Researcher: The site on this gammaproteobacterial diguanylate cyclase poses a mixed chemical problem: a small hydrophobic patch on a helix, surrounded by both positive and negative charges. The binder is a nanobody, and numbering is sequential along each chain.

Target: MNGKQIDNKAAVATCPAGDDKCTNISEVKRLQEEIKQLAALVRTDELTRLFNFRYFNQALSLEMERTRRSGPPTCLIMLDLDHFKAINDAYGHEAGNVVLGHISSLIRKTVRRLDIACRYGGEEFTIILPDTTLRQGVRFANRLRLIIENSPTKTSDALLGIEASFGVVVYTKGDQSTEKEFVEKVDSFLYLAKQEGRNKVCHTSFSDEDNSGSASKKLKIESTGSATS

Starting nanobody: QVQLQESGGGLVQAGGSLRLSCAVSGSSFIVANMGWYRQAPGKQREFVASITRGGRPNYRDSVKGRFTISRDNAKNTVYLQMNSLKPEDTAVYYCNAFVAPNEDYEDVDQYWGQGTQVTVSS

Computed backbone of the complex, before any changes:
């Protein structure tokens, strides 16, 4: 029997007959609390071995607090696999799972030791980059995008070309955004990447602080002939 | 230092063909994806085609079946064969490449050519 279907009446179960001393309700409440405690210990997604969405929320809150206290920026990336439903429809869900595993392996090989890579949803992933400017985060996102595009997934039936769309945002000292607002912002740029043709990185505007690490790149951008002639 | 050299633009009648080329030159680098963008007067630069290092192409829908992208990895050169050209294909075509110092694409960056004019007359 699926215990969650039995317990689908929420975190606070009540006896259907209204008996507060019902022994079945006491056991349901105990089992619900035990399941909650065990779930809190699980930090990783079984399929991908990346961190799960719950750990992402905890890690993001901690990194944003570090930025508020210490100053170095926190960059957040959200990515979604382009046309993943079409892959599942054409090749089945087992091929889709192979794709997710392969993409997760590429993410793990690309992130640094202190970076936090998570499976956020079915085909959505997040990456928290501590001590990272927006320009550095965009460069990282393009690196990962190219690795994905250049690393087809081998399934039992086919060699599948995979592409992804990315949103990138940065949290800086003095930023008043909440964790929820920060995630909503990265999601909006991911959505924009999908609307603008997919297989691309969309991000917030660069600032003078984002440019402080590379004056030559800023001069290169500003000196393009199309912008000034 | 990485440089992109474009060639093959020009004036052609509608229904005609042109072949664009772009070579990436320099020392000690790996070229990942290569591609073409275009910009018509008064419009934003738009994607035309790209090709992965392994040869997998992507196309803007409006050029599928008419344009063919290819690459020669030994020469670090990308080609765009443009057939059945239409007046709406008139634009400056820009070569684009992602270039990195190593096969892990660390410090990868995007480079642009100066553009080559393609004009399709009716």
């Amino acid at each position: 029997m699926n215990g969650k279907q039995i317990d689908n009446k929420a975190a606070v179960a009540t006896c259907p007959a209204g008996d507060d001393k019902c022994t079945n309700i006491s056991e349901v409440k105990r089992l619900q609390e035990e399941i909650k405690q065990l779930a809190a210990l699980v930090r990783t997604d079984e399929l991908t071995r990346l961190f799960n969405f719950r750990y992402f929320n905890q890690a993001l809150s901690l990194e944003m607090e570090r930025t508020r206290r210490s100053g170095p920026p926190t960059c957040l990336i959200m990515l979604d696999l382009d046309h993943f439903k079409a892959i599942n429809d054409a090749y089945g869900h087992e091929a889709g799972n192979v794709v997710l595993g392969h993409i997760s392996s590429l993410i793990r090989k690309t992130v640094r030791r202190l970076d936090i890579a998570c499976r956020y949803g079915g085909e959505e992933f997040t990456i928290i980059l501590p001590d990272t400017t927006l320009r550095q985060g965009v460069r990282f996102a393009n690196r990962l995008r190219l690795i994905i595009e250049n690393s087809p997934t081998k399934t039992s039936d086919a060699l599948l070309g995979i592409e992804a769309s990315f949103g990138v945002v940065v949290y800086t000292k003095g930023d008043q955004s909440t964790e929820k607002e920060f995630v909503e912002k990265v999601d909006s740029f991911l959505y924009l990447a999908k609307q603008e043709g997919r297989n691309k990185v969309c991000h917030t505007s660069f600032s003078d602080e984002d440019n402080s690490g590379s004056a030559s790149k800023k001069l290169k951008i500003e000196s393009t002939g199309s912008a000034t002639s | 230092q990485v440089q992109l050299q474009e060639s093959g633009g020009g004036l052609v009648q509608a229904g005609g063909s042109l072949r664009l080329s772009c070579a990436v030159s320099g020392s000690s680098f790996i070229v990942a994806n290569m591609g073409w963008y275009r910009q018509a007067p008064g419009k934003q630069r738009e994607f035309v085609a790209s090709i992965t290092r392994g040869g997998r192409p992507n196309y803007r829908d409006s050029v599928k079946g008419r344009f063919t992208i290819s690459r020669d990895n030994a020469k670090n050169t990308v080609y765009l064969q443009m057939n059945s050209l239409k007046p709406e294909d008139t634009a400056v075509y820009y070569c684009n490449a992602f270039v990195a110092p190593n096969e892990d694409y660390e410090d990868v960056d995007q480079y642009w050519g100066q553009g080559t004019q393609v004009t399709v007359s009716s």

Modeller: All structures and binding changes here come from computed predictions of each variant's interface, not from measurement.

Researcher: Does R56S cost us any predicted binding?

Modeller: Yes, much of the predicted binding is lost. The binder's Arg56, in CDR2, forms a salt bridge with target Glu163. Serine is short and neutral, and the variant has no reliable placement, suggesting that this charge pair anchors the loop. Arg56 stays.

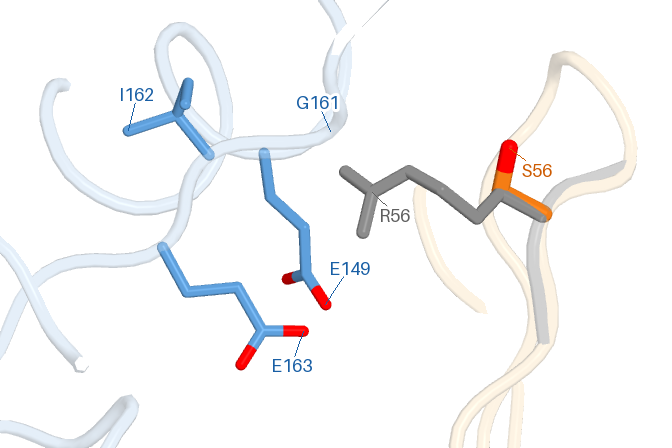
R56S overlaid on the earlier pose, with the old side chain gray, the new one orange and target residues, including Glu149 and Glu163, blue. In every panel, a dashed line is a polar contact in that particular model; some don't hold up in repeat predictions, and the text doesn't count them.

Researcher: Should I expect D104N/Q110E to boost binding?

Modeller: Yes, expect a large boost, making this the incumbent. Both swaps lie in CDR3. Binder residue 104 loses its charge but keeps its backbone hydrogen bond to target Arg143, while residue 110 has no lasting contact before or after.

The nanobody shifts, and its Glu106 stops resting against Arg143. Its Asn33 and Tyr37 gain hydrogen bonds to target Arg145 and Lys200, respectively, and its Phe47 settles against target Gly197. That broader footprint may explain the gain, though neither swap can be credited alone.

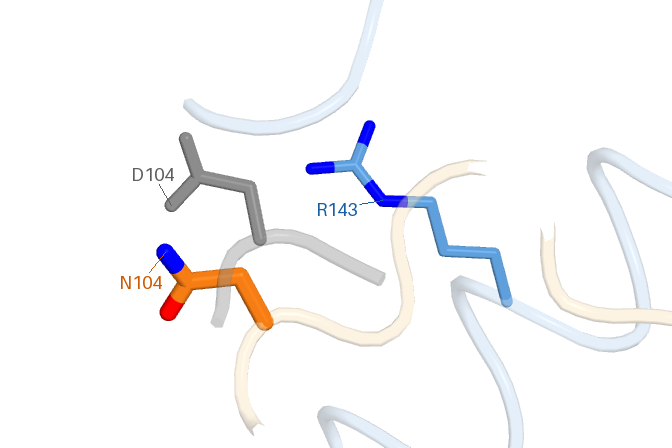
D104N beside target Arg143.

Researcher: Does N33K/F98I improve the modelled affinity?

Modeller: No, modelled affinity drops sharply. The binder's Asn33, in CDR1, hydrogen-bonds to target Arg145 and Glu149, and its Phe98, in CDR3, lies against target Asn142. The variant finds no convincing pose. Lysine could repel Arg145 and isoleucine could fit poorly, but this round cannot separate them.

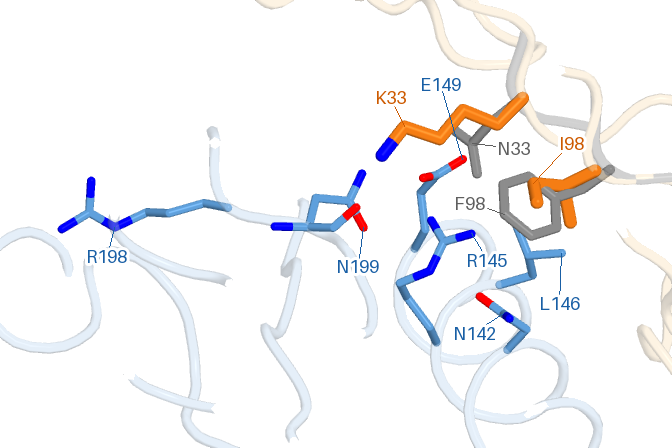
N33K/F98I overlaid on the earlier pose, near target Asn142, Arg145, Leu146 and Glu149.

Researcher: Is Y105R/D109S predicted to lose or gain affinity relative to the incumbent?

Modeller: It loses a great deal of predicted affinity. In CDR3, Tyr105 covers target Arg143, Leu146 and Ile147 and hydrogen-bonds to Asn150, while the binder's Asp109 pairs with target Arg139. The variant cannot be placed reliably. Adding a positive charge and removing a negative one plausibly suits these arginines badly.

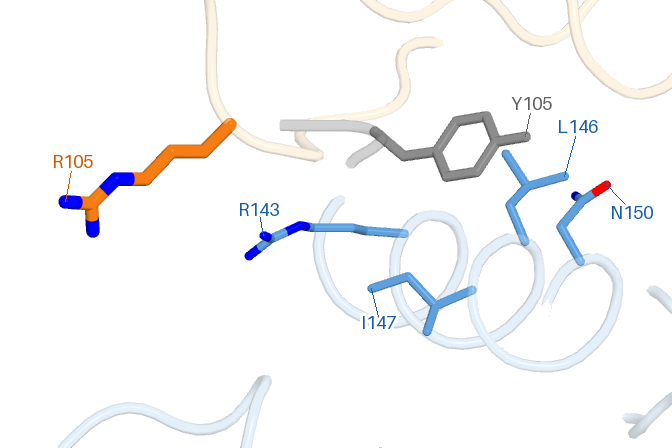
Y105R overlaid on the earlier pose, with target Arg143, Leu146, Ile147 and Asn150.

Researcher: Would ordering F98H/Y105R give me a better binder?

Modeller: No, a far worse one is predicted, with no dependable pose. The binder's Phe98, against target Asn142, becomes smaller and more polar, and its Tyr105, on the hydrophobic patch, becomes charged. Y105R is a suspect in both rounds, but neither tests it alone.

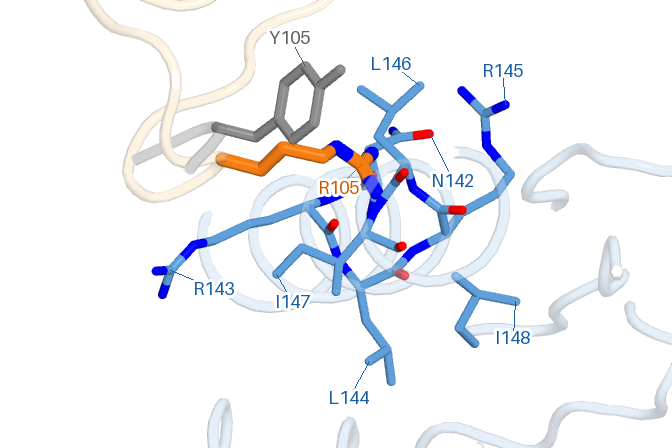
Y105R overlaid on the earlier pose, along target residues Asn142 to Ile148.

Researcher: Tell me plainly whether F98I alone helps or harms predicted binding.

Modeller: It harms predicted binding severely, leaving the pose uncertain, so the earlier N33K/F98I loss needs no contribution from lysine to explain it. Isoleucine is hydrophobic too, which suggests that the flat ring of Phe98 is what fits against target Asn142.

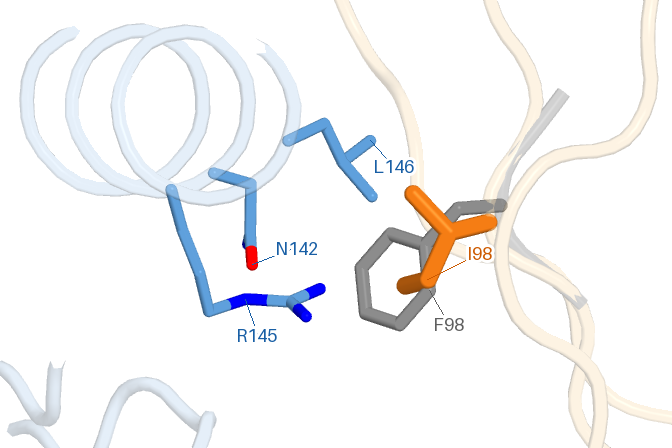
F98I overlaid on the earlier pose, beside target Asn142, Arg145 and Leu146.

Researcher: Does T52Y/Y105F cost us anything?

Modeller: Yes, computed binding falls steeply. The binder's Thr52, in CDR2, sits against target Glu149, where tyrosine may be too bulky. Phenylalanine at 105 keeps the ring but lacks a hydroxyl to offer target Asn150. With no trustworthy pose, either swap could be responsible.

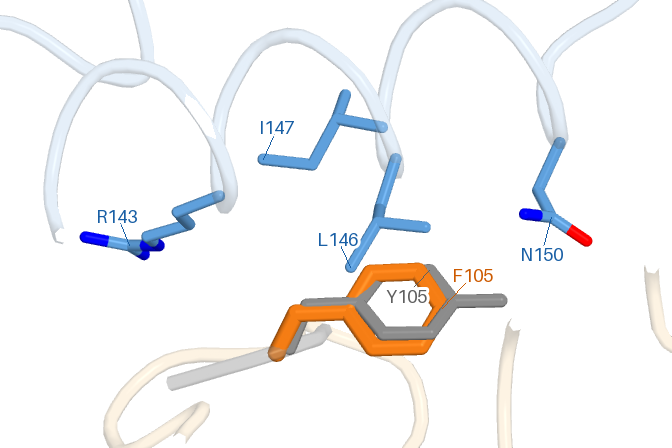
Y105F with target Arg143, Leu146, Ile147 and Asn150.

Researcher: Should I expect T52I/D109S to boost binding?

Modeller: No, expect a large decline. The binder's Ile52 retains contact with target Glu149 and also reaches Asn150, but its Ser109 gives up the salt bridge to target Arg139. The nanobody moves, gaining some contacts through its Asn33 and Arg56 while losing hydrogen bonds to target Arg145 and Lys200. The lost polar links may outweigh the additions. The incumbent remains D104N/Q110E.

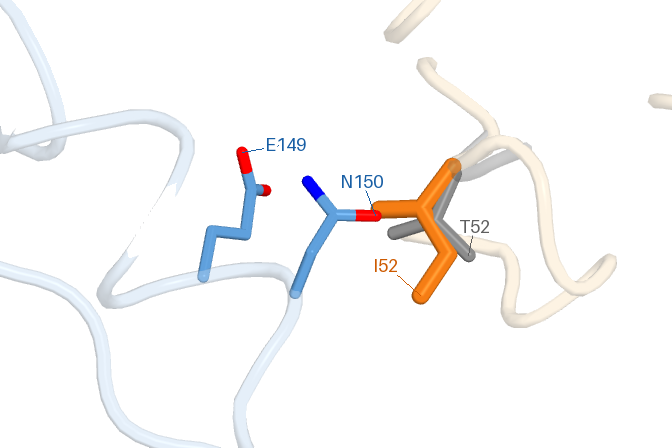
T52I near target Glu149 and Asn150, with the old binder overlaid on the new pose.

Researcher: Does N33D improve the predicted affinity?

Modeller: Yes, predicted affinity improves, and the swap joins the incumbent. Where the binder's Asn33 hydrogen-bonds to target Arg145 and Glu149, Asp33 forms a salt bridge with Arg145 as the pose adjusts. It also sits near the like charge of Glu149, but the attraction apparently outweighs that repulsion, with almost no change in size.

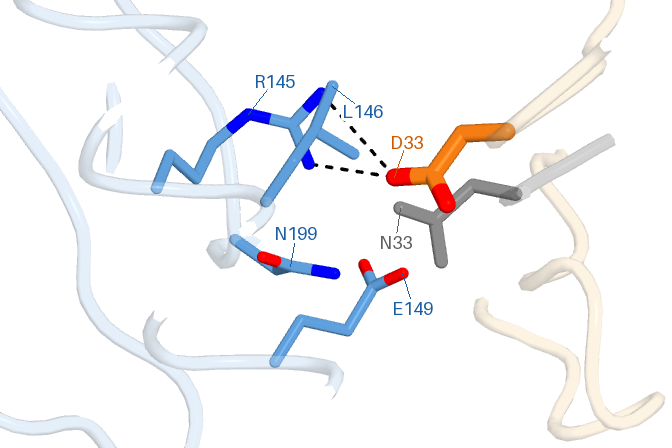
N33D among target Arg145, Leu146, Glu149 and Asn199.

Researcher: Does D107Y/Y111H lose or gain modelled affinity against that incumbent?

Modeller: It loses modelled affinity. In CDR3, Asp107 has no lasting contact, and its tyrosine replacement only grazes target Arg143. The binder's Tyr111 brushes target Leu219, a touch that histidine does not keep. The pose shifts, and Arg143 loses both its backbone hydrogen bond with binder Asn104 and the salt bridge it has with the incumbent's Glu106. The damage may therefore be indirect.

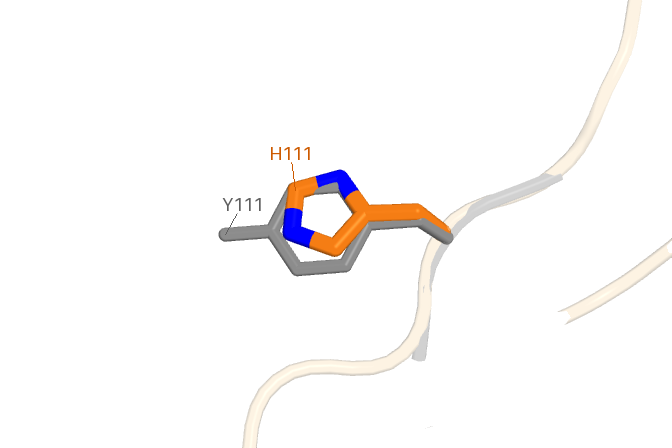
Y111H, with the old binder overlaid on the new pose and no target residue close enough to draw.

Researcher: Would ordering N104Q give me a better binder than I have now?

Modeller: No, an equivalent one is predicted. The longer amide keeps the hydrogen bond to target Arg143. That bond involves backbone, which may be why it survives with aspartate, asparagine or glutamine here. The incumbent keeps Asn104.

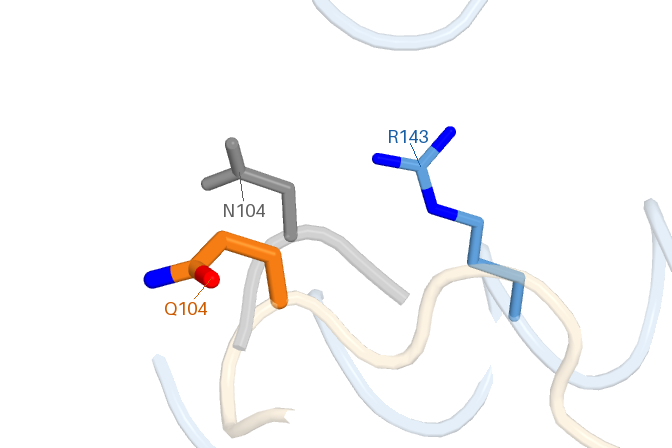
N104Q beside target Arg143.

Researcher: Tell me plainly whether D33K helps or harms.

Modeller: It harms predicted binding badly. In a shifted pose, the binder's Lys33 pairs with target Glu149 and leans on Leu146, but puts a positive charge beside Arg145, aspartate's partner. Each residue thus has one attraction and one repulsion. The site seems to prefer the short acid paired with Arg145.

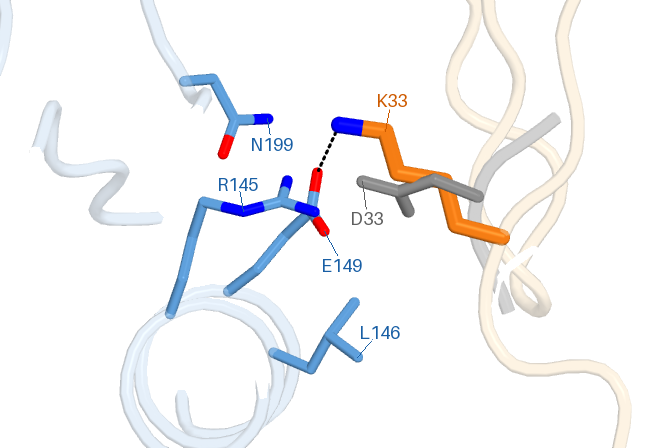
D33K among target Arg145, Leu146, Glu149 and Asn199.

Researcher: Does Y111S cost us any computed binding?

Modeller: Yes, the computed loss is large, and no credible pose emerges. The light touch of binder Tyr111 on target Leu219 doesn't explain that. The ring might support the shape of CDR3, but that is conjecture.

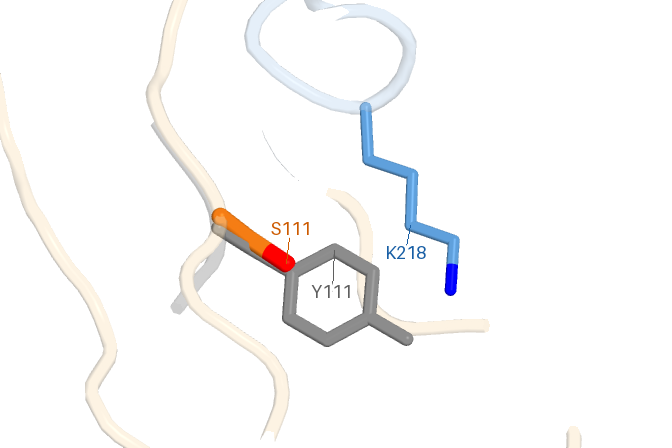
Y111S overlaid on the earlier pose, near target Lys218.

Researcher: Should I expect a boost from D33Y?

Modeller: No, expect a steep decline. The salt bridge to target Arg145 disappears, the nanobody shifts, and its Tyr33 merely skims target Arg145, Leu146, Glu149 and Asn199. A bulky neutral ring appears to be a poor substitute for the charge pair, so Asp33 stays.

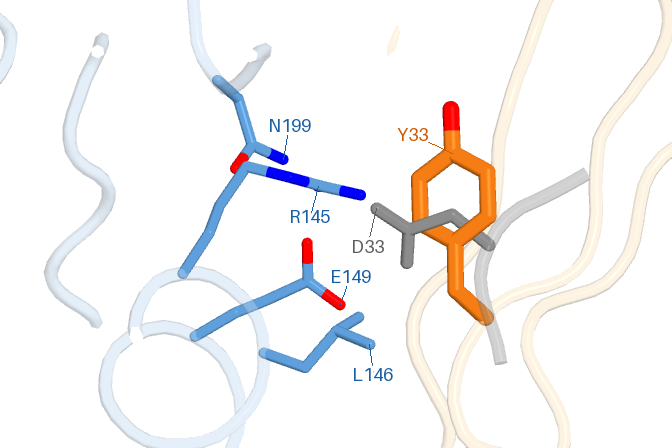
D33Y among target Arg145, Leu146, Glu149 and Asn199.

Researcher: Which design comes out best overall?

Modeller: N33D/D104N/Q110E, which has a confidently modelled interface and is predicted to bind far better than the starting nanobody.

Its sequence: QVQLQESGGGLVQAGGSLRLSCAVSGSSFIVADMGWYRQAPGKQREFVASITRGGRPNYRDSVKGRFTISRDNAKNTVYLQMNSLKPEDTAVYYCNAFVAPNENYEDVDEYWGQGTQVTVSS

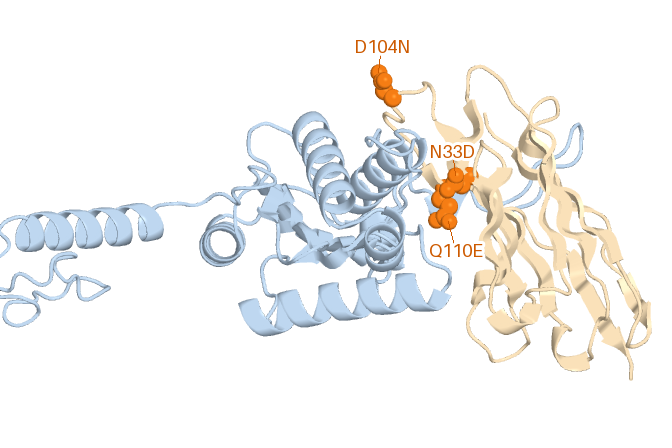
The whole final complex, with the target pale blue, the binder pale orange and the N33D/D104N/Q110E side chains as orange spheres.

Researcher: What does this target want from a binder?

Modeller: The predictions favor matched charges around a snug central patch. On the binder, that means a short acid at 33 for target Arg145 and arginine at 56 for target Glu163, with phenylalanine at 98 against target Asn142. Single swaps support all three, as they do keeping the binder's Tyr111 despite its slight contact.

Paired swaps argue more tentatively for the binder's Tyr105 over target Leu146, its small Thr52 beside target Glu149, and its Asp109 facing target Arg139. Binder Glu106 adds a salt bridge to target Arg143, and framework residues Tyr37, Phe47 and Trp112 widen the interface. With glutamate at binder position 110, either neutral amide serves at 104.

The predictions disfavor lysine or tyrosine at 33, serine at 56 or 111, and a branched aliphatic replacement for the ring at 98. They also counsel caution over combinations that put arginine at 105 or remove the acid at 109.